A minibinder against the ribonuclease P protein component

The binder covers a surface of the ribonuclease P protein component from Pseudomonadota where a strand offers both backbone hydrogen bonds and hydrophobic side chains, with positively charged residues nearby. All structures and binding effects described here are computed predictions, not experimental findings.

Target sequence: MAFFITLKKRQEFKRISTHGKRWVTTGFILQCLPQDQQLGLKQPRFGFTASRKIGGAVQRNRARRRLKEVTRLNINHTQINNDYVLIAREKALTLNFQKLVRDFIWALEHIHAH

Starting binder sequence: SILKEAVEELGKGLPTSVASFFGFLEFAAESEPDLEKAFKKTLKEHGDAFSKKELKEIKKGFKELKKIIKKLEAQ

Structure prediction before any mutation:
């Protein structure tokens, strides 16, 4: 069963948004930043946020849960030395789940290729 | 296709986020053969995901993309 570490602190999200790479997909924006080598975690970390344009708390929570599931099922496409943030866009609620998966893999391929 | 080749060449010099816009442009151009219309459609649909600085780079990149396409068509 895949297990992953989630980012909790606002300062970690800020560091990734300021210094990381971004790839825009229809349902979410992927951010990626290499971890500080001193961490020595040997696991990727993930943050999940939602655009205010999605709607209220229920809608934003559902969007985040959909992206968490995409990530959990496809964690083998990520790299152990990276931090990732997924920012849900409006269409995260309504896109077909497999489209979210294809876009996740597409974004990872490009963001890792530099 | 000529567009795919031009986007690949353009992407070598672009920030990652700006490159993602041109991935959307390729997709839009599959159903809209007028490249100017495809660009406007892509901006309307996805422009809100990009900063003002990124949008400036996207517009500069589109001008450069058109030059690359003309060079490839001349071969």
């Amino acid at each position: 069963m895949a297990f992953f570490i989630t980012l909790k602190k606002r300062q970690e999200f800020k560091r990734i948004s300021t210094h990381g790479k971004r790839w825009v997909t229809t349902g979410f924006i992927l951010q990626c930043l290499p971890q500080d080598q001193q961490l020595g975690l040997k696991q990727p970390r993930f943050g999940f946020t939602a655009s205010r344009k999605i709607g209220g708390a229920v809608q934003r929570n559902r969007a985040r849960r959909r992206l968490k599931e995409v990530t959990r099922l496809n964690i083998n496409h990520t790299q152990i030395n990276n931090d990732y943030v997924l920012i849900a866009r409006e269409k995260a609620l309504t896109l077909n789940f497999q489209k979210l998966v294809r876009d996740f893999i597409w974004a990872l391929e490009h963001i890792h290729a530099h | 296709s000529i567009l795919k080749e031009a986007v690949e060449e353009l992407g070598k010099g672009l920030p990652t986020s700006v490159a993602s816009f041109f991935g959307f442009l390729e997709f839009a151009a599959e159903s809209e053969p007028d490249l100017e219309k495809a660009f406007k459609k892509t901006l309307k649909e996805h422009g809100d995901a990009f900063s003002k600085k990124e949008l400036k780079e996207i517009k500069k990149g589109f001008k450069e993309l058109k030059k690359i396409i003309k060079k490839l068509e001349a071969q």

The binder's second helix lies against target residues R22 to T25. Its third helix reaches target V24, T26, K53 and R89, and its fourth forms a salt bridge with target R22. Each variant is made from the current lead, initially the starting binder, and its changes carry forward only if predicted binding improves.

With S17D+F24Y+F50I, binding drops sharply, per the model. In the starting binder, S17 shares a backbone hydrogen bond with target R22, while F24 and F50 both rest against target V24. The variant has no reliable placement on the target, so the three effects cannot be separated.

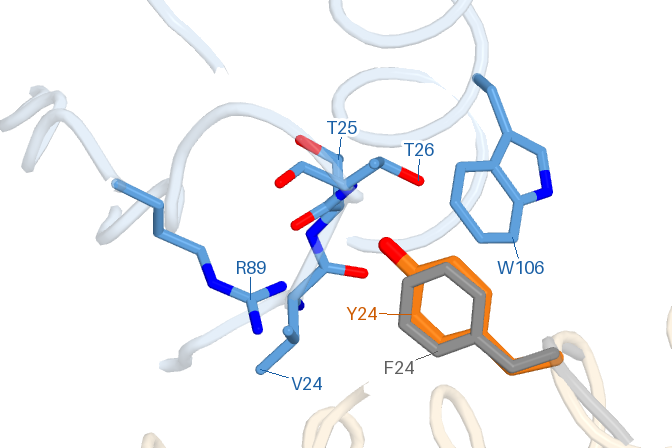
Binder change F24Y is laid onto the earlier pose, with the old side chain gray, the new one orange, and target residues including V24 and T25 blue. Here and below, any dashes link polar atoms that lie close in one sampled model; the text counts only contacts that most of the models share.

P15N+T16S+F27E, placed in the current lead, shifts predicted binding favorably. In the second helix, S16 keeps threonine's contacts with target W23 and I111 and adds a hydrogen bond to the target R22 backbone. Binder N15 and E27 only graze target H114 and K99, respectively. Elsewhere, binder S17 gains another hydrogen bond to target R22, A19 meets target H114, and F24 meets target T26. The helix may seat better, though no single change can take the credit. This variant becomes the current lead.

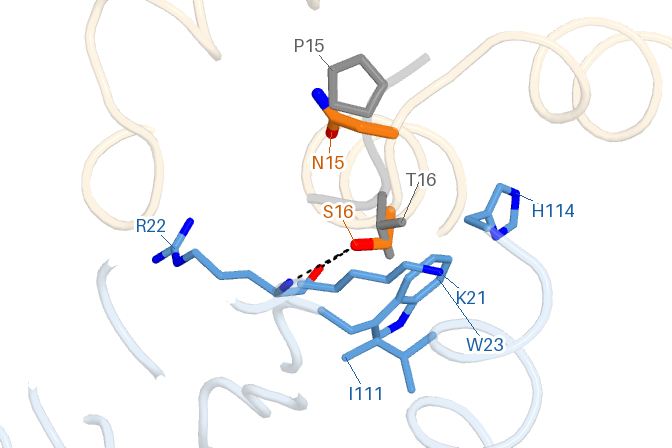
T16S and P15N are shown with target R22, W23, I111 and H114.

If N15Y+S16E+H46F is made, the binder is expected to bind much worse. No dependable pose emerges. Glutamate may be too long for the place of binder S16 beside target R22 and W23, and phenylalanine removes the polar groups of binder H46 beside target T26.

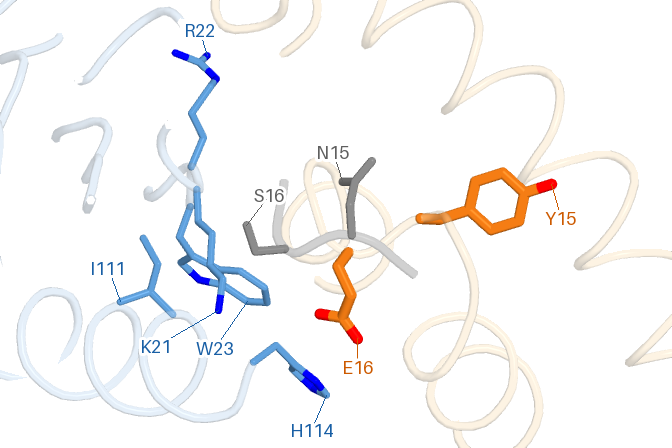
S16E and N15Y are shown with target R22, W23 and H114.

N15A+S16E+A49N greatly weakens predicted affinity. Binder A49, in the third helix, ordinarily sits against target V24 and hydrogen bonds through its backbone to target R22. Enlarging both it and binder S16 could crowd the strand, but the variant's position is too uncertain to confirm this.

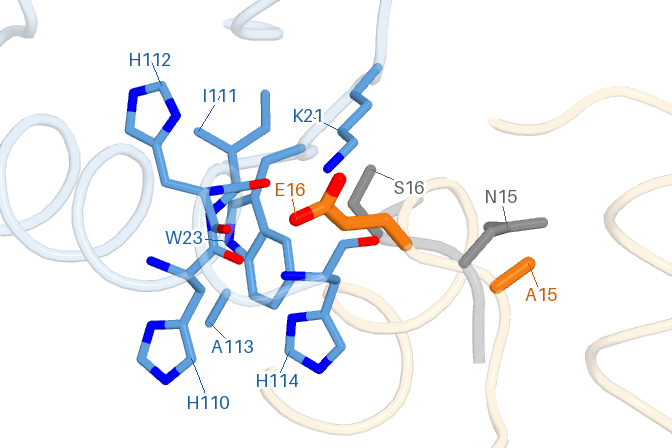
S16E and N15A are laid onto the earlier pose near target W23, I111 and H114.

G23V+D48S+A49D seems to hurt binding badly in the model, leaving no well-defined complex. Serine removes the charge with which binder D48 pairs with target K53 and R89, while binder D49 puts a carboxylate where alanine meets hydrophobic target V24. Binder V23 also adds bulk near target W106. Any of these could contribute.

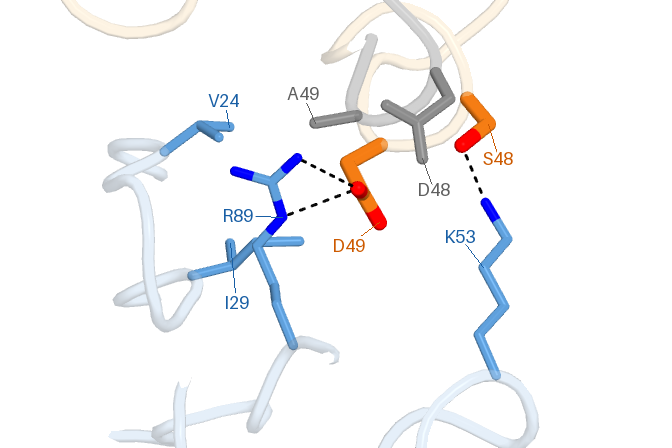
A49D and D48S are shown with target V24, I29, K53 and R89.

For A19P+F24Y+E45L, the model expects binding to fall steeply and cannot place the binder with confidence. Binder A19 lies against target W23 and H114, and proline, lacking an amide hydrogen, may distort its helix. The added hydroxyl at binder position 24 and the lost E45 charge near target R89 are other possible causes.

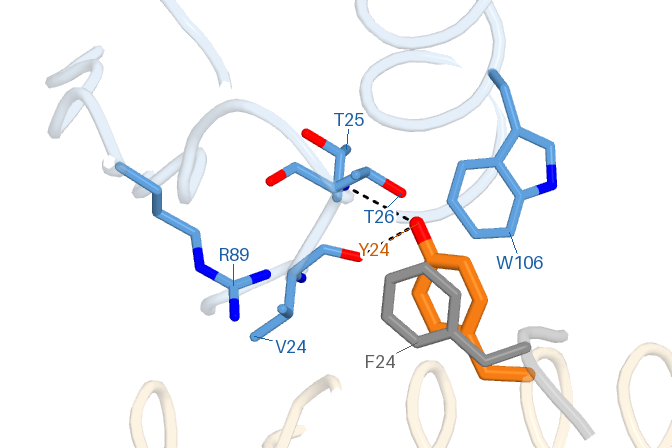
F24Y is shown with target V24, T25 and T26.

With S20L, modelled binding drops sharply. Binder S20 nestles against target W23 and V24 and hydrogen bonds to the latter's backbone. This change alone leaves the pose unresolved, probably because leucine has no hydroxyl to offer and needs more room than the gap between helix and strand allows.

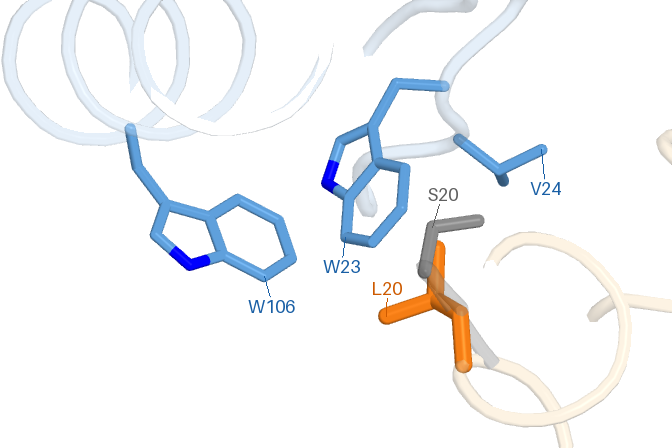
S20L is shown with target W23, V24 and W106.

G11N, introduced into the current lead, shifts predicted binding strongly for the worse. The backbone of G11, in the binder's first helix, hydrogen bonds to target H114, whereas asparagine only brushes that residue. Binder S17 also loses its extra bond to target R22. Glycine may permit a backbone shape that supports both contacts.

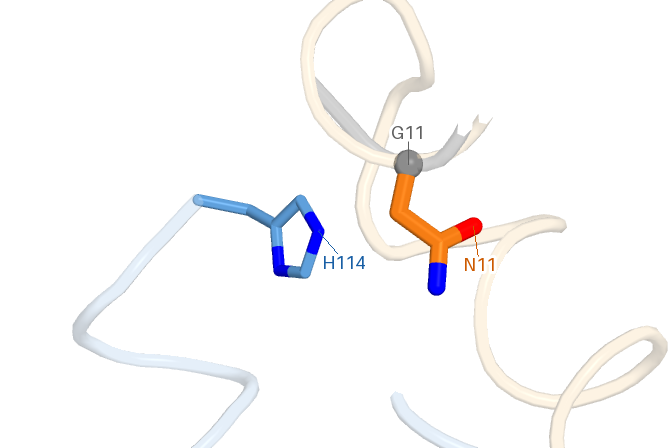
G11N is shown with target H114.

If S1D+A19S+E30A is made, the binder is predicted to bind far less well. Binder positions 1 and 30 make no lasting target contact before or after. Binder S19 keeps alanine's contact with target W23 but not H114, suggesting that a polar group suits this spot less well. The extra bond from S17 to target R22 and the contact of F24 with target T26 also disappear.

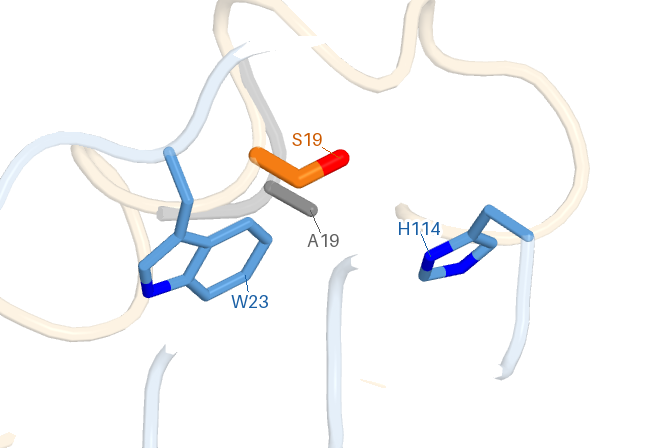
A19S is shown with target W23 and H114.

S17D+H46S+A49K severely weakens computed affinity, and no trustworthy pose remains. Lysine at binder position 49 would bring length and positive charge close to target R22, while serine may be too short to replace binder H46 against target T26. Any attraction between binder D17 and target R22 appears insufficient to compensate.

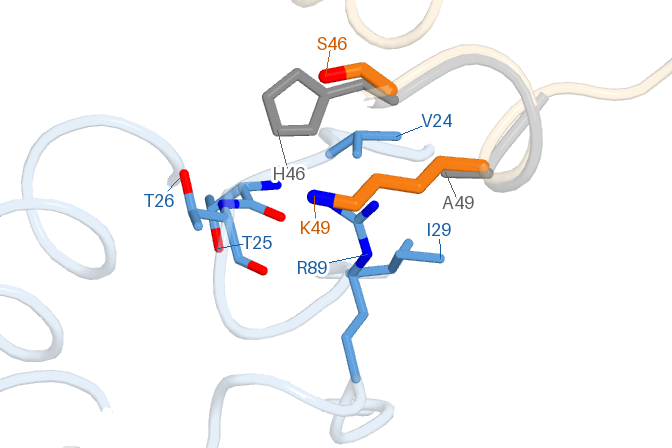
A49K and H46S are laid onto the earlier pose near target V24, T26 and R89.

L10N+K59R+L72V appears to hurt predicted binding greatly. None of these binder positions touches the target steadily in either form, so direct contacts do not explain the result. Binder S16 and S17 each lose a hydrogen bond to target R22, although E54 gains packing against it. Altered packing within the binder is one possible cause.

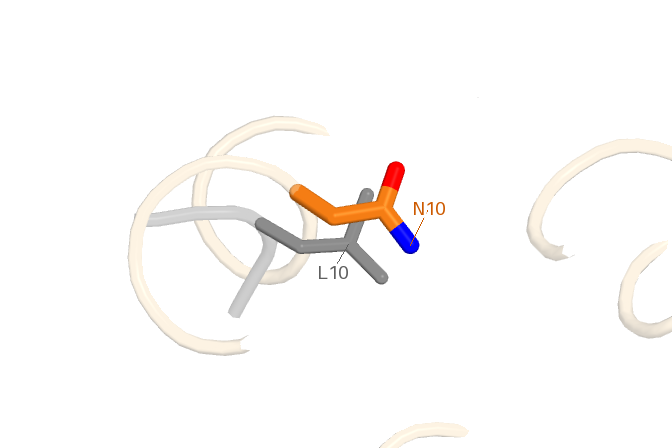
L10N is shown with no target residue close enough to be drawn.

For S16P+H46F+E54K, the model expects a large fall in binding and finds no convincing pose. E54K replaces the binder's salt-bridge partner for target R22 with a like charge, and proline removes the S16 hydroxyl near the same residue. Both plausibly loosen the hold on that arginine, though H46F may also contribute.

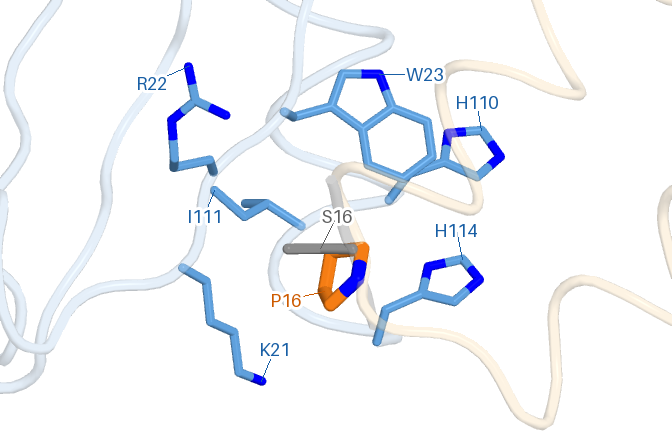
S16P is laid onto the earlier pose near target R22, W23 and I111.

With L14K+A19L+E54L, binding drops heavily, per the model. Binder position 14 still just grazes target H114, and L19 retains alanine's contacts with target W23 and H114. Binder L54, however, cannot form the salt bridge to target R22. Binder S16 and S17 each lose a hydrogen bond to that arginine, and F24 leaves target T26. New contacts from S17 to the target R22 backbone and from A49 to target I29 apparently do not make up the difference.

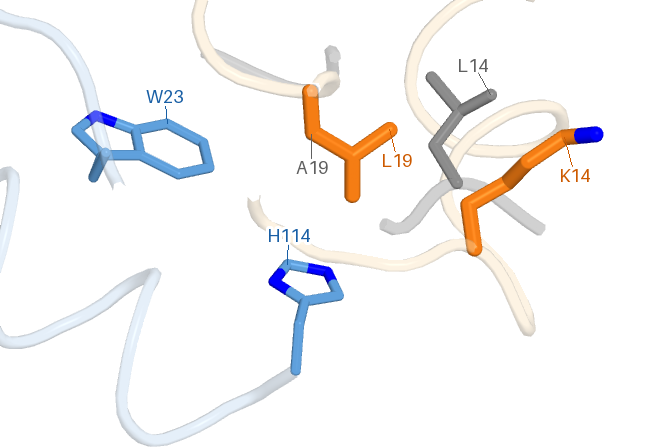
A19L and L14K are shown with target W23 and H114.

N15T+S16Q+A49D, placed in the current lead, shifts predicted binding very unfavorably. The binder's placement is uncertain. Glutamine is neutral but much longer than binder S16, so it may crowd target W23, and aspartate again puts charge where binder A49 meets target V24.

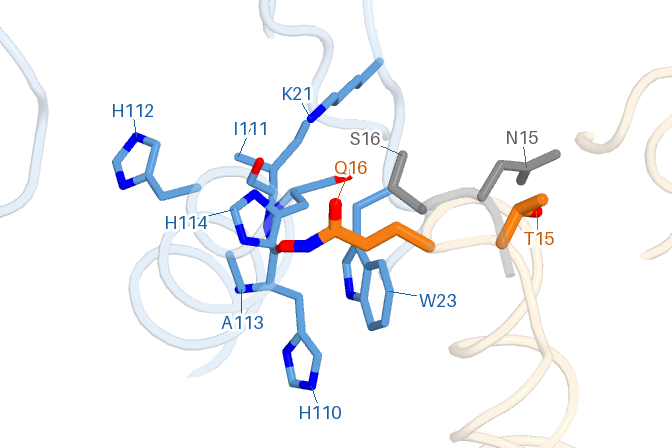
S16Q and N15T are shown with target W23, I111 and H114.

If F24N is made, the binder is expected to bind better. The phenylalanine in its second helix lies against target V24, T25 and T26. Asparagine gives up that packing for a hydrogen bond to the target V24 backbone, and binder E45 gains a backbone hydrogen bond to target R89. A small amide seems to suit the exposed strand backbone better than an aromatic ring does. This variant becomes the current lead.

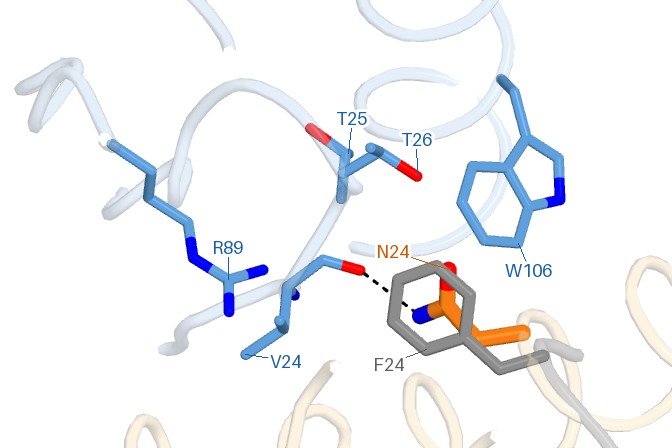
F24N is shown with target V24, T25, T26 and R89.

L14I+A49K+F50L greatly weakens predicted affinity, with no reliable pose. Binder A49 and the adjacent loop residue F50 both cover target V24. A long charged side chain and the loss of an aromatic ring may spoil that fit, although the role of L14I near target H114 cannot be separated.

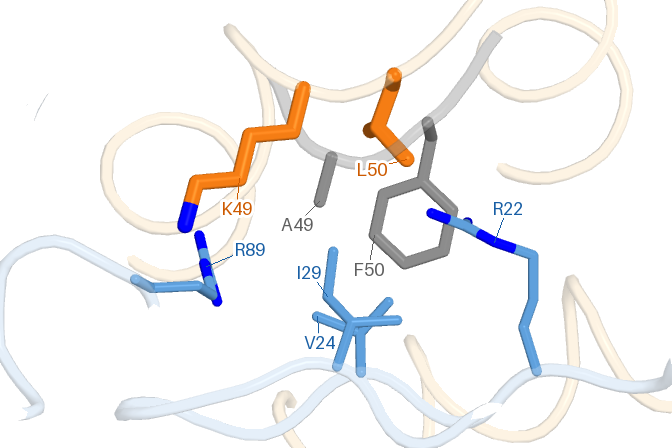
A49K and F50L are laid onto the earlier pose near target R22, V24 and I29.

The best design overall carries P15N+T16S+F24N+F27E. It has a confidently modelled interface and is predicted to bind far better than the starting binder.

Final binder sequence: SILKEAVEELGKGLNSSVASFFGNLEEAAESEPDLEKAFKKTLKEHGDAFSKKELKEIKKGFKELKKIIKKLEAQ

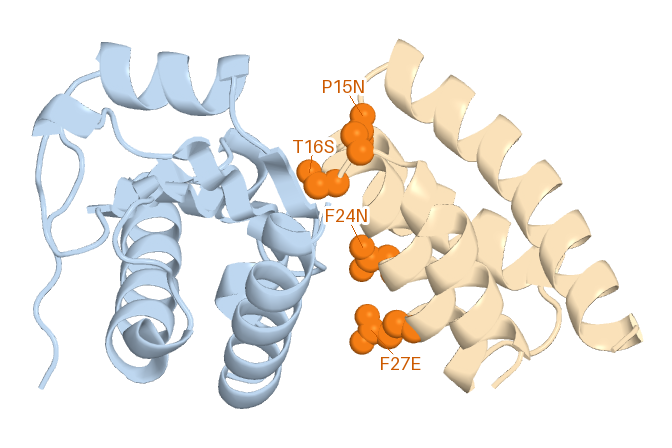
The final complex has the target in pale blue and the binder in pale orange, with side chains that differ from the start as orange spheres.

The predictions favor a helix that meets target R22 to V24 with small side chains able to form hydrogen bonds: serine at binder positions 16, 17 and 20, and asparagine at 24. Single changes support S20 and N24 most directly, along with glycine at binder position 11. Nonpolar packing surrounds these bonds, with binder A19 against target W23, and A49 and F50 against target V24. Binder H46 touches target T26 and hydrogen bonds to target R89. Acidic side chains match the basic surroundings in the final model: E54 pairs with target R22, D48 with target K53 and R89, E45 with target K91, and E27 with target K99, despite the like charge of target D103 nearby.

The predictions disfavor a bulky nonpolar residue at binder position 20. Less certainly, because the changes come in groups, they disfavor long or charged side chains at 16 and 49, proline in the second helix, and loss of the acids at 48 and 54. Even changes away from the interface call for care, since they can disturb the modelled hydrogen bonds around target R22.